The target is a cupin type-2 domain-containing protein.

Target sequence: MAGYHGAIENLTLTNTNFRQVLFTGKHSQLVLMNLKPRQEIGMEVHDNVDQFFRFEKGTGKVVIDKTEYQVVDGDAVVVPAGSIHNIVNTSESEDLKLYTVYSPPNHPDRTVHKTKEEADKAEREEHRH

Starting binder: GPILPGDTPEQRARKKYGMYQYLQRDLREAEANPGMPNNKLLIRLLKKHIREYKEEQERLRRQ

Predicted starting complex, target first:
Amino acid sequence: MAGYHGAIENLTLTNTNFRQVLFTGKHSQLVLMNLKPRQEIGMEVHDNVDQFFRFEKGTGKVVIDKTEYQVVDGDAVVVPAGSIHNIVNTSESEDLKLYTVYSPPNHPDRTVHKTKEEADKAEREEHRH
Amino acid sequence: GPILPGDTPEQRARKKYGMYQYLQRDLREAEANPGMPNNKLLIRLLKKHIREYKEEQERLRRQ
């Protein structure tokens, strides 16, 4: 398996997909995300996956368990396995641009969800198997 | 919003209540969507955090 190299800041800033997997390694998965104004990922928990987030542009709210954080350009957040969490774009007008690393991988390789609706549909279908 | 070091006791209480209401909303949503991944674990953890809030409020009331 070859490694990955990319202009991650620029790729994140130009991404318009809700979710786009860039690289799936054995122990980590690199994913771009974009949240439209007021959009959220949705409250969820990963029982065996730590998740790193890096916010490249925009303003947001991150909830981890009972704690709320404000995030801006350049902030990072780490959600440990077993913590409930949500990411919310708090802007009325601007996208929230971020990338995330799941450890270990969480989505099928090469996944692209243009919209949150597509992502939610895919998640329900994957769960049914 | 987030609890800040300079918050007064009243400001902290308002923010904690806001988070409690937020968690209650998410619990209702999780219970309405049983087919999503890890939903049972999510519901259990939401209920745990809501219970912890209520226990803390009861402790403060007795002081």

All structures here are computational predictions, and each effect is judged from the modelled interface rather than measured.

## Variant 1

Pro2Lys + Leu41Trp is expected to hurt badly. In the starting binder, loop residue Pro2 rests against target Glu68 and Gln70, while Leu41 on helix 2 lies against target Val45 and Asp47. With both replaced, the model finds no reliable binding position, and neither change can be blamed alone. The starting binder remains the template, the best design so far, on which the next changes are made.

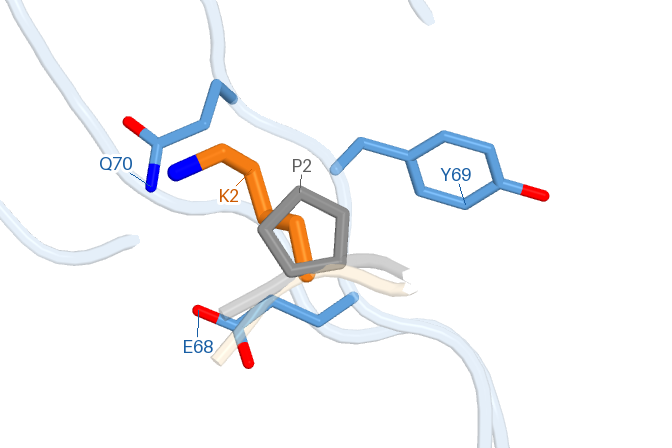
Pro2Lys beside target Glu68, Tyr69 and Gln70, with the old side chain gray, the new one orange and target residues blue. In every panel, a dashed line is a polar contact in that particular model; the description keeps to bonds found in a majority of the models.

## Variant 2

Leu41Arg + His49Tyr is expected to help. The binder's Arg41 keeps the contact with target Val45 and adds a salt bridge to Asp47, which leucine cannot form. Further along helix 2, Tyr49 covers target Asp65, Lys66 and Ile84 as histidine does, but also hydrogen-bonds to Asp65. Binder Asn38 gains a hydrogen bond to target Asp47 too. Better pairing with these acidic residues probably explains the gain, and this variant becomes the template.

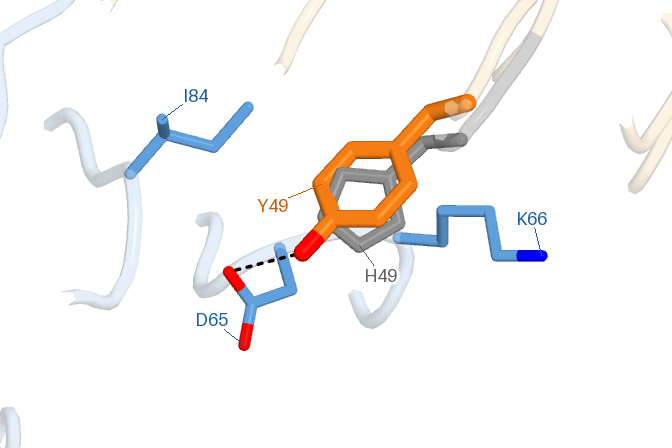
His49Tyr beside target Asp65, Lys66 and Ile84.

## Variant 3

With Arg28Lys + Tyr49Gln, the design is far less likely to bind, by the model. Binder Arg28 has no steady partner on the target, so suspicion falls on losing the Tyr49 ring that covers target Asp65, Lys66 and Ile84. The variant cannot be placed reliably, which leaves that explanation untested.

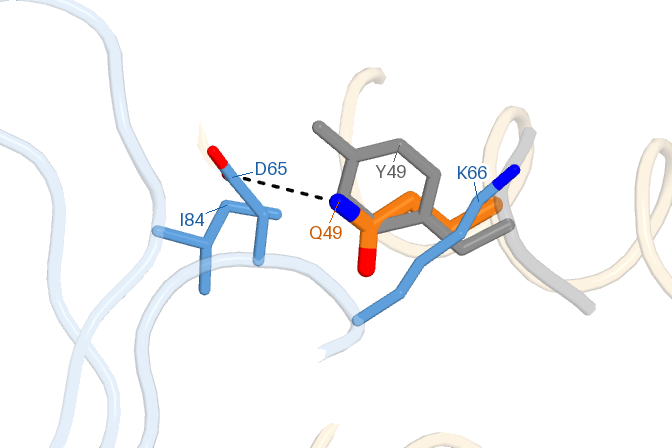
Tyr49Gln with target Asp65, Lys66 and Ile84.

## Variant 4

The predicted effect of Gly1Gln + Met36Ala is strongly negative. Binder Gly1 only grazes target Glu68, whereas Met36 reaches from a loop to target helix residues Asp120 and Arg124. Alanine is probably too short to span that gap, though no dependable complex emerges to confirm it.

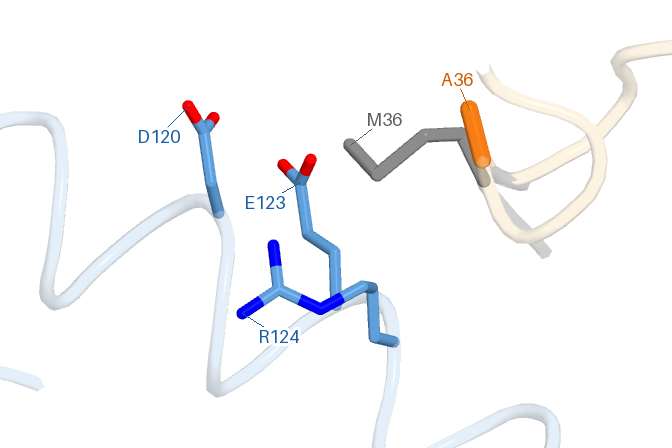
Met36Ala near target Asp120, Glu123 and Arg124.

## Variant 5

Tyr22Leu + Arg41Lys is expected to give a stronger binder. On helix 1, Tyr22 lies against target Met43 and Val63 and hydrogen-bonds to Asn86; leucine gives this up and merely brushes target Lys61. Binder Lys41 preserves arginine's contact with target Val45 and salt bridge to Asp47, while binder Asn38 loses its hydrogen bond to Asp47. The contacts do not explain the improvement, but both changes enter the template.

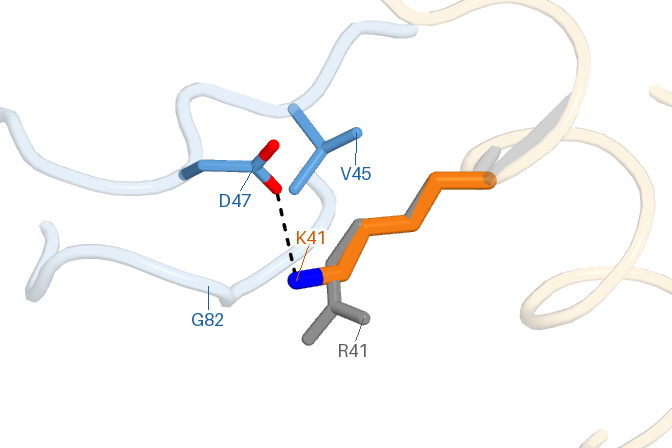
Arg41Lys beside target Val45, Asp47 and Gly82.

## Variant 6

With Leu22Tyr + Asp26Lys, the modelled interaction gets stronger. Restored Tyr22 regains target Met43, Val63 and Asn86. One helical turn away, binder Asp26 sits near the like charge of target Glu40; lysine turns that repulsion into a salt bridge, taking over from binder Arg25, and still touches target Met43. Binder Asn38 also recovers its bond to target Asp47. Either change could drive the gain, and both are carried forward.

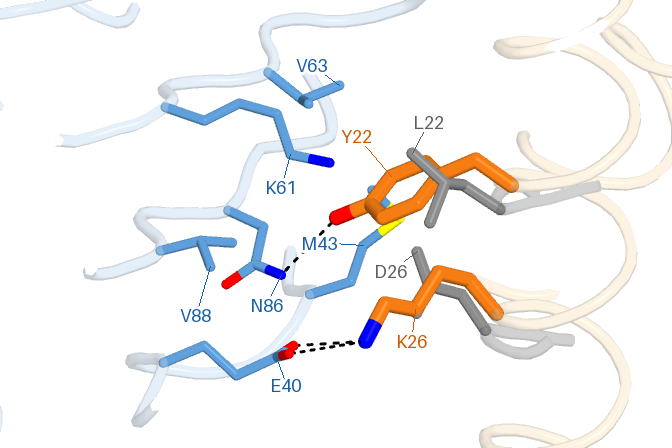
Leu22Tyr + Asp26Lys facing target Glu40, Met43, Val63 and Asn86.

## Variant 7

Leu23Tyr + Asn38Arg is expected to make a much weaker binder. Tyr23 turns leucine's glancing contacts into hydrogen bonds with the backbone of target Asp65 and Lys66. Binder Arg38 forms salt bridges with target Glu44, Asp120 and Glu123, but approaches the target's positive Lys116 and abandons asparagine's hydrogen bonds to the Val45 backbone and Asp47. Those costs may outweigh the additions: new contacts do not guarantee a better fit.

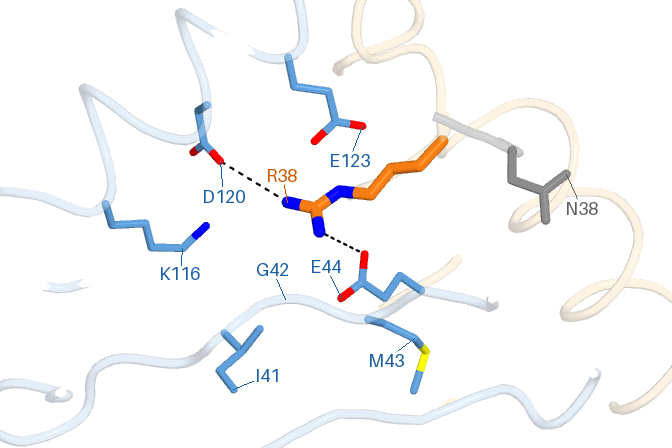
Asn38Arg among target Glu44, Lys116, Asp120 and Glu123.

## Variant 8

For Tyr22His + Leu23Ala, the predicted effect is sharply negative. Both helix 1 side chains shrink near target Met43, and the binder has no convincing placement. Since an earlier variant tolerates losing Tyr22, binder Leu23 may matter more than its light contacts suggest, or histidine may suit position 22 poorly.

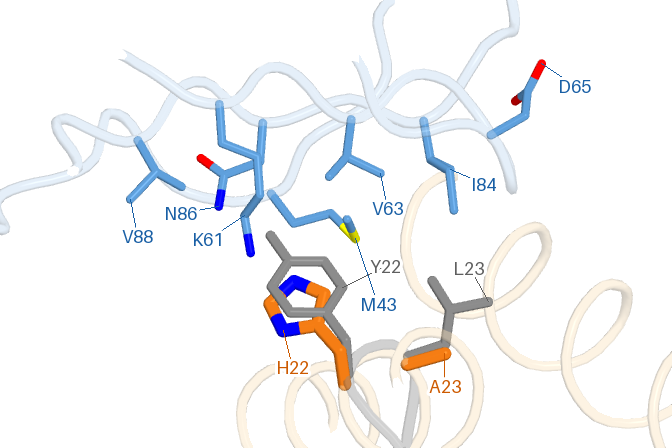
Tyr22His + Leu23Ala near target Met43, Val63, Ile84 and Asn86.

## Variant 9

Leu23Ile + Leu42Thr makes binding far less likely, by the model. In the template, Leu42 on helix 2 nestles against target Met43, Glu44 and Ile84. Threonine is shorter and more polar, and both new residues branch close to the backbone, which helices tend to disfavor. Either factor might explain why the variant finds no settled position.

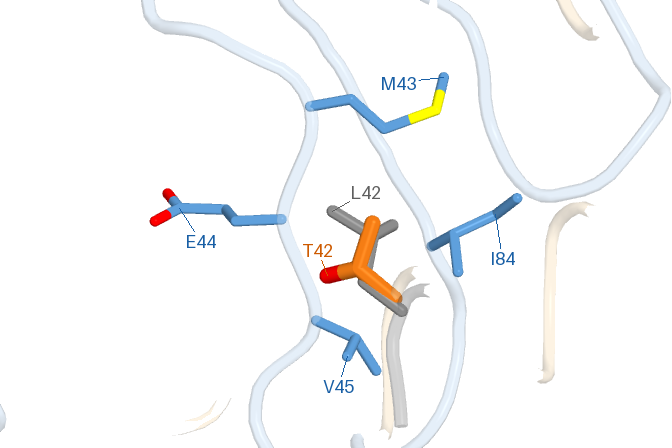
Leu42Thr beside target Met43, Glu44, Val45 and Ile84.

## Variant 10

Asn33Asp + Pro37Arg is expected to hurt. Binder Pro37 rests on target Glu123 and His127, and binder Asn33 skims target Arg124; neither replacement holds a steady contact. The binder's unchanged Met36 also loses its hold on that target helix, suggesting that proline's rigidity may help position the whole loop.

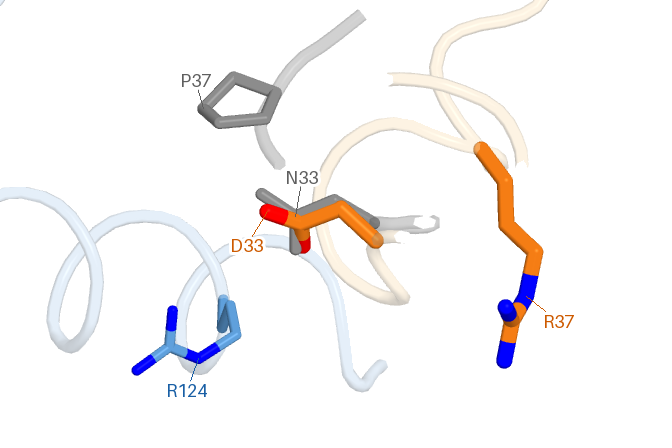
Asn33Asp + Pro37Arg with target Arg124.

## Variant 11

The modelled interaction gets weaker with Tyr49Glu + Glu52Leu. Glu49 replaces a well-seated, hydrogen-bonding ring with a negative charge beside target Asp65, while Leu52 cannot keep the salt bridge to target Lys66. Both changes plausibly spoil the match with this target loop.

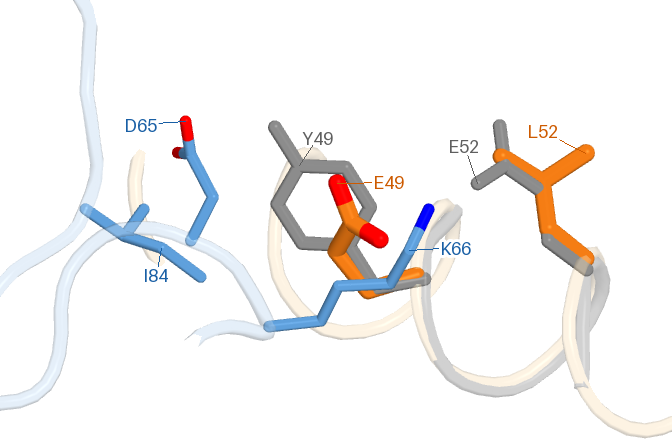
Tyr49Glu + Glu52Leu facing target Asp65, Lys66 and Ile84.

## Variant 12

Lys26Tyr + Leu42Met is expected to yield a far weaker binder. Tyr26 hydrogen-bonds to target Glu40 and Asn86 but sacrifices the salt bridge, while Met42 touches the same target residues as leucine. Elsewhere, binder Met36 loses target Asp120 and Glu123, and binder Asn38 loses target Asp47. The missing charge and a loosened loop may both contribute.

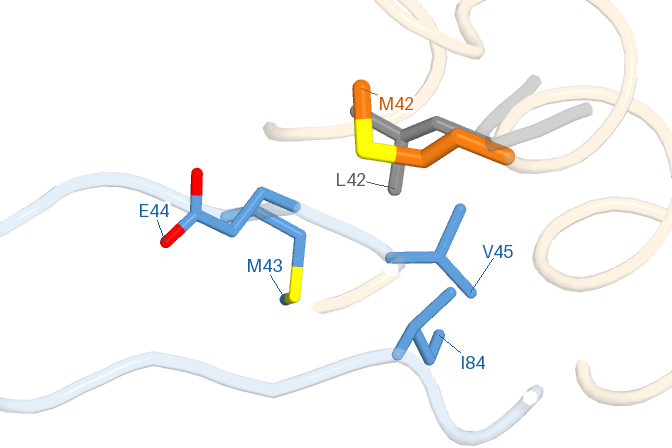
Leu42Met with target Met43, Glu44, Val45 and Ile84.

## Variant 13

For Lys26Arg + Leu42Val, the predicted effect is strongly negative. Arg26 retains the salt bridge to target Glu40 and Val42 retains leucine's partners, so the direct contacts explain little. Binder Asn38 again loses target Asp47, and binder Met36 loses target Glu123, hinting that leucine's exact shape may help seat the nearby loop.

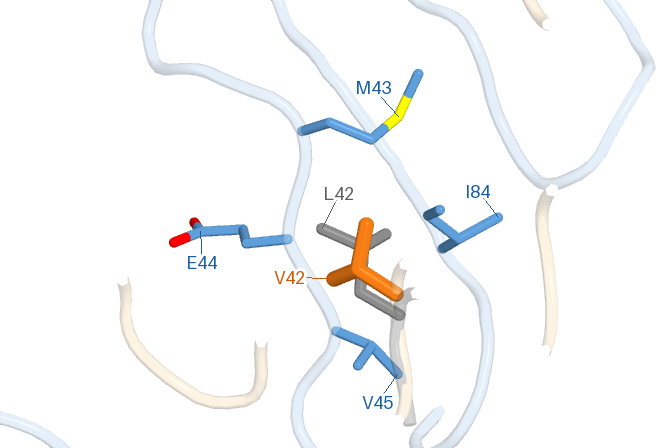
Leu42Val near target Met43, Glu44, Val45 and Ile84.

## Variant 14

Tyr22Phe + Leu46Ile leaves the design less likely to bind, by the model. Phe22 still lies against target Met43 and Val63 but lacks the hydroxyl that bonds to Asn86. On helix 2, Ile46 only brushes target Met43 and Ile84, where leucine sits snugly. Either loss could account for the decline.

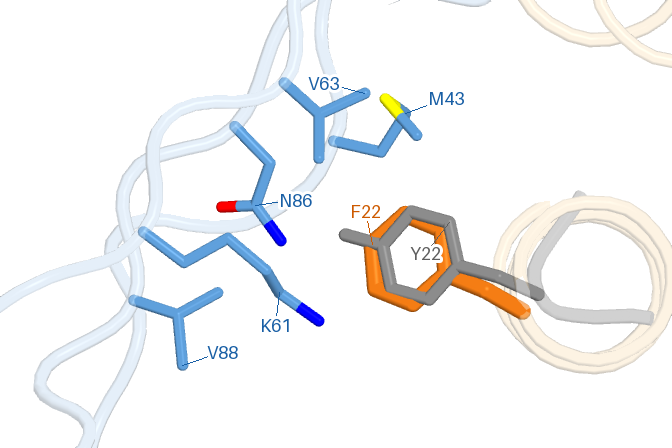
Tyr22Phe beside target Met43, Val63 and Asn86.

## Variant 15

Tyr22Ile + Leu46Glu is expected to hurt severely. The binder loses its ring at position 22, and glutamate would bring a charge against the nonpolar side chains of target Met43 and Ile84. Shielding a charge from water is costly, making this a plausible cause, although the model offers no trustworthy arrangement to inspect.

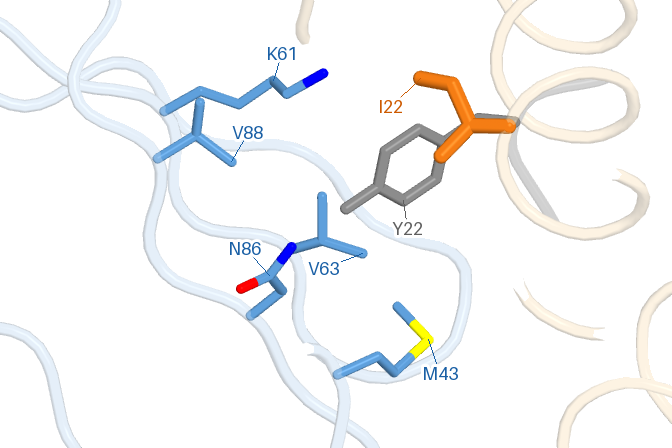
Tyr22Ile with target Met43, Val63 and Asn86.

## Variant 16

With Pro37Ile + Leu45Phe, the modelled interaction gets much weaker. The binder again loses the proline that meets target Glu123 and His127, and phenylalanine may be too bulky where Leu45 meets target Ile84. The binder's placement becomes uncertain, and the two effects cannot be separated.

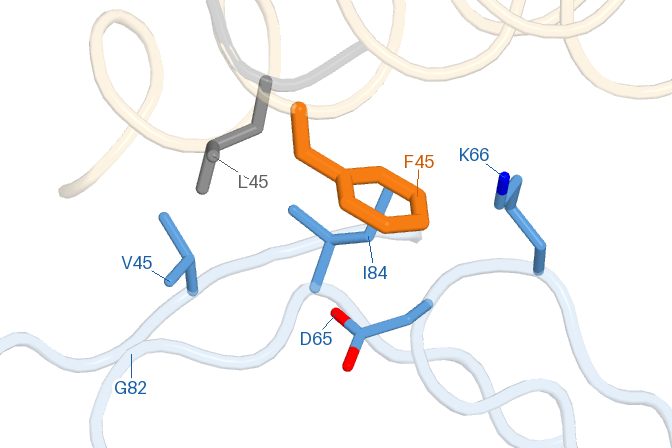
Leu45Phe near target Val45, Gly82 and Ile84.

## Variant 17

Pro2Ala + Met19Ile is expected to produce a weaker binder. Met19 on helix 1 stretches across target Val63, Lys66 and Glu68, whereas isoleucine reaches only Lys66. Binder Ala2 also keeps just a trace of proline's contact with target Glu68. Thinner coverage of these target strands is the likely cost.

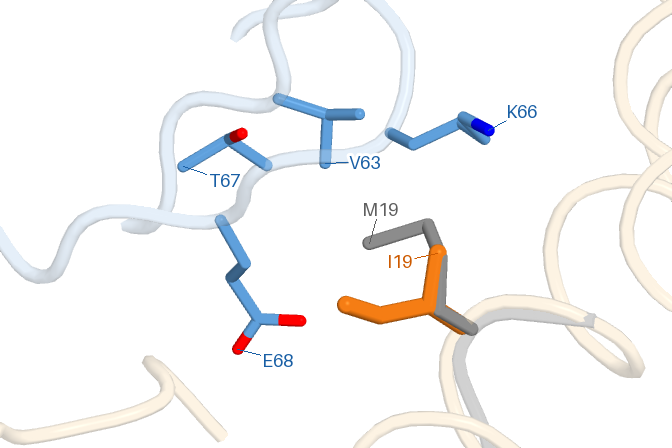
Met19Ile beside target Val63, Lys66, Thr67 and Glu68.

## Variant 18

Leu42Arg + Glu52Met has a large negative predicted effect. No reliable complex is found, but the template suggests reasons. Arg42 would push a long, charged side chain toward target Met43 and Ile84, and neutral Met52 cannot form a salt bridge with target Lys66.

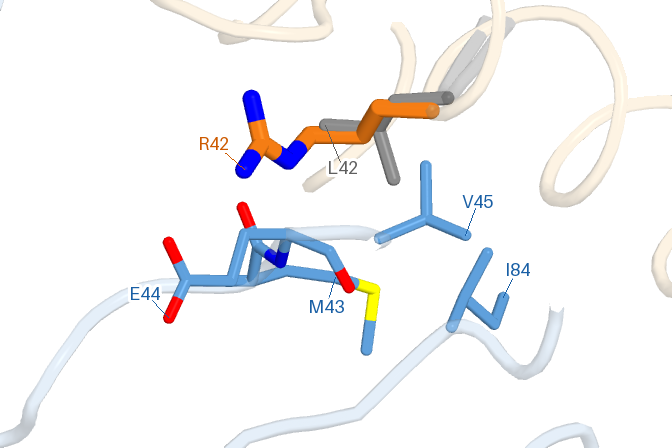
Leu42Arg facing target Met43, Glu44, Val45 and Ile84.

## Variant 19

With Met19Gln + Tyr22Phe, the design is much less likely to bind, by the model. Gln19 would put a polar amide where methionine meets target Val63, and Phe22 cannot hydrogen-bond to target Asn86. The binder finds no clear position. The earlier Phe22 variant suffers less, which points toward Gln19 without isolating it.

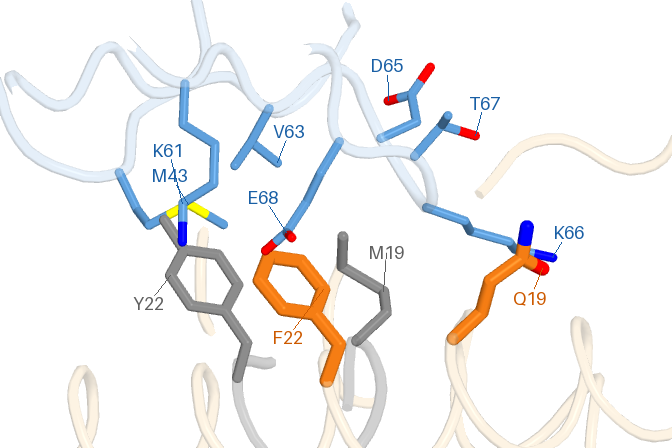
Met19Gln + Tyr22Phe near target Met43, Val63, Lys66 and Glu68.

## What the target wants

The best design is variant 6, which carries Asp26Lys + Leu41Lys + His49Tyr relative to the start and is expected to be a far stronger binder.

Final sequence: GPILPGDTPEQRARKKYGMYQYLQRKLREAEANPGMPNNKKLIRLLKKYIREYKEEQERLRRQ

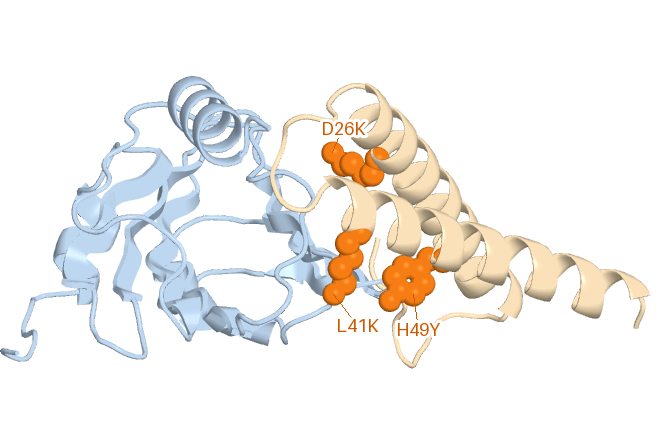
The final complex, with the target pale blue, the binder pale orange and side chains that differ from the start as orange spheres.

The predictions favor a nonpolar center, with binder Leu42, Leu45 and Leu46 covering the patch formed by target Met43 and Ile84, and binder Met19 and Tyr22 extending onto target Val63. Tyr22 also bonds to target Asn86, though one improved variant does without it.

Around that center, they favor complementary polar partners: positive side chains at binder positions 26 and 41 for target Glu40 and Asp47, Glu52 for target Lys66, and the ring and hydroxyl of Tyr49 for target Asp65. In the binder's loop, Met36 and Pro37 lie along the target helix, while Asn38 hydrogen-bonds to target Val45 and Asp47.

Because the changes come in pairs, rules for single positions remain inferences. Still, the predictions argue against putting charges in the nonpolar center, placing acids beside target Glu40 or Asp65, and reshaping the binder's loop. Even conservative swaps deserve caution at binder Leu42, where every variant with a replacement is expected to bind far more weakly.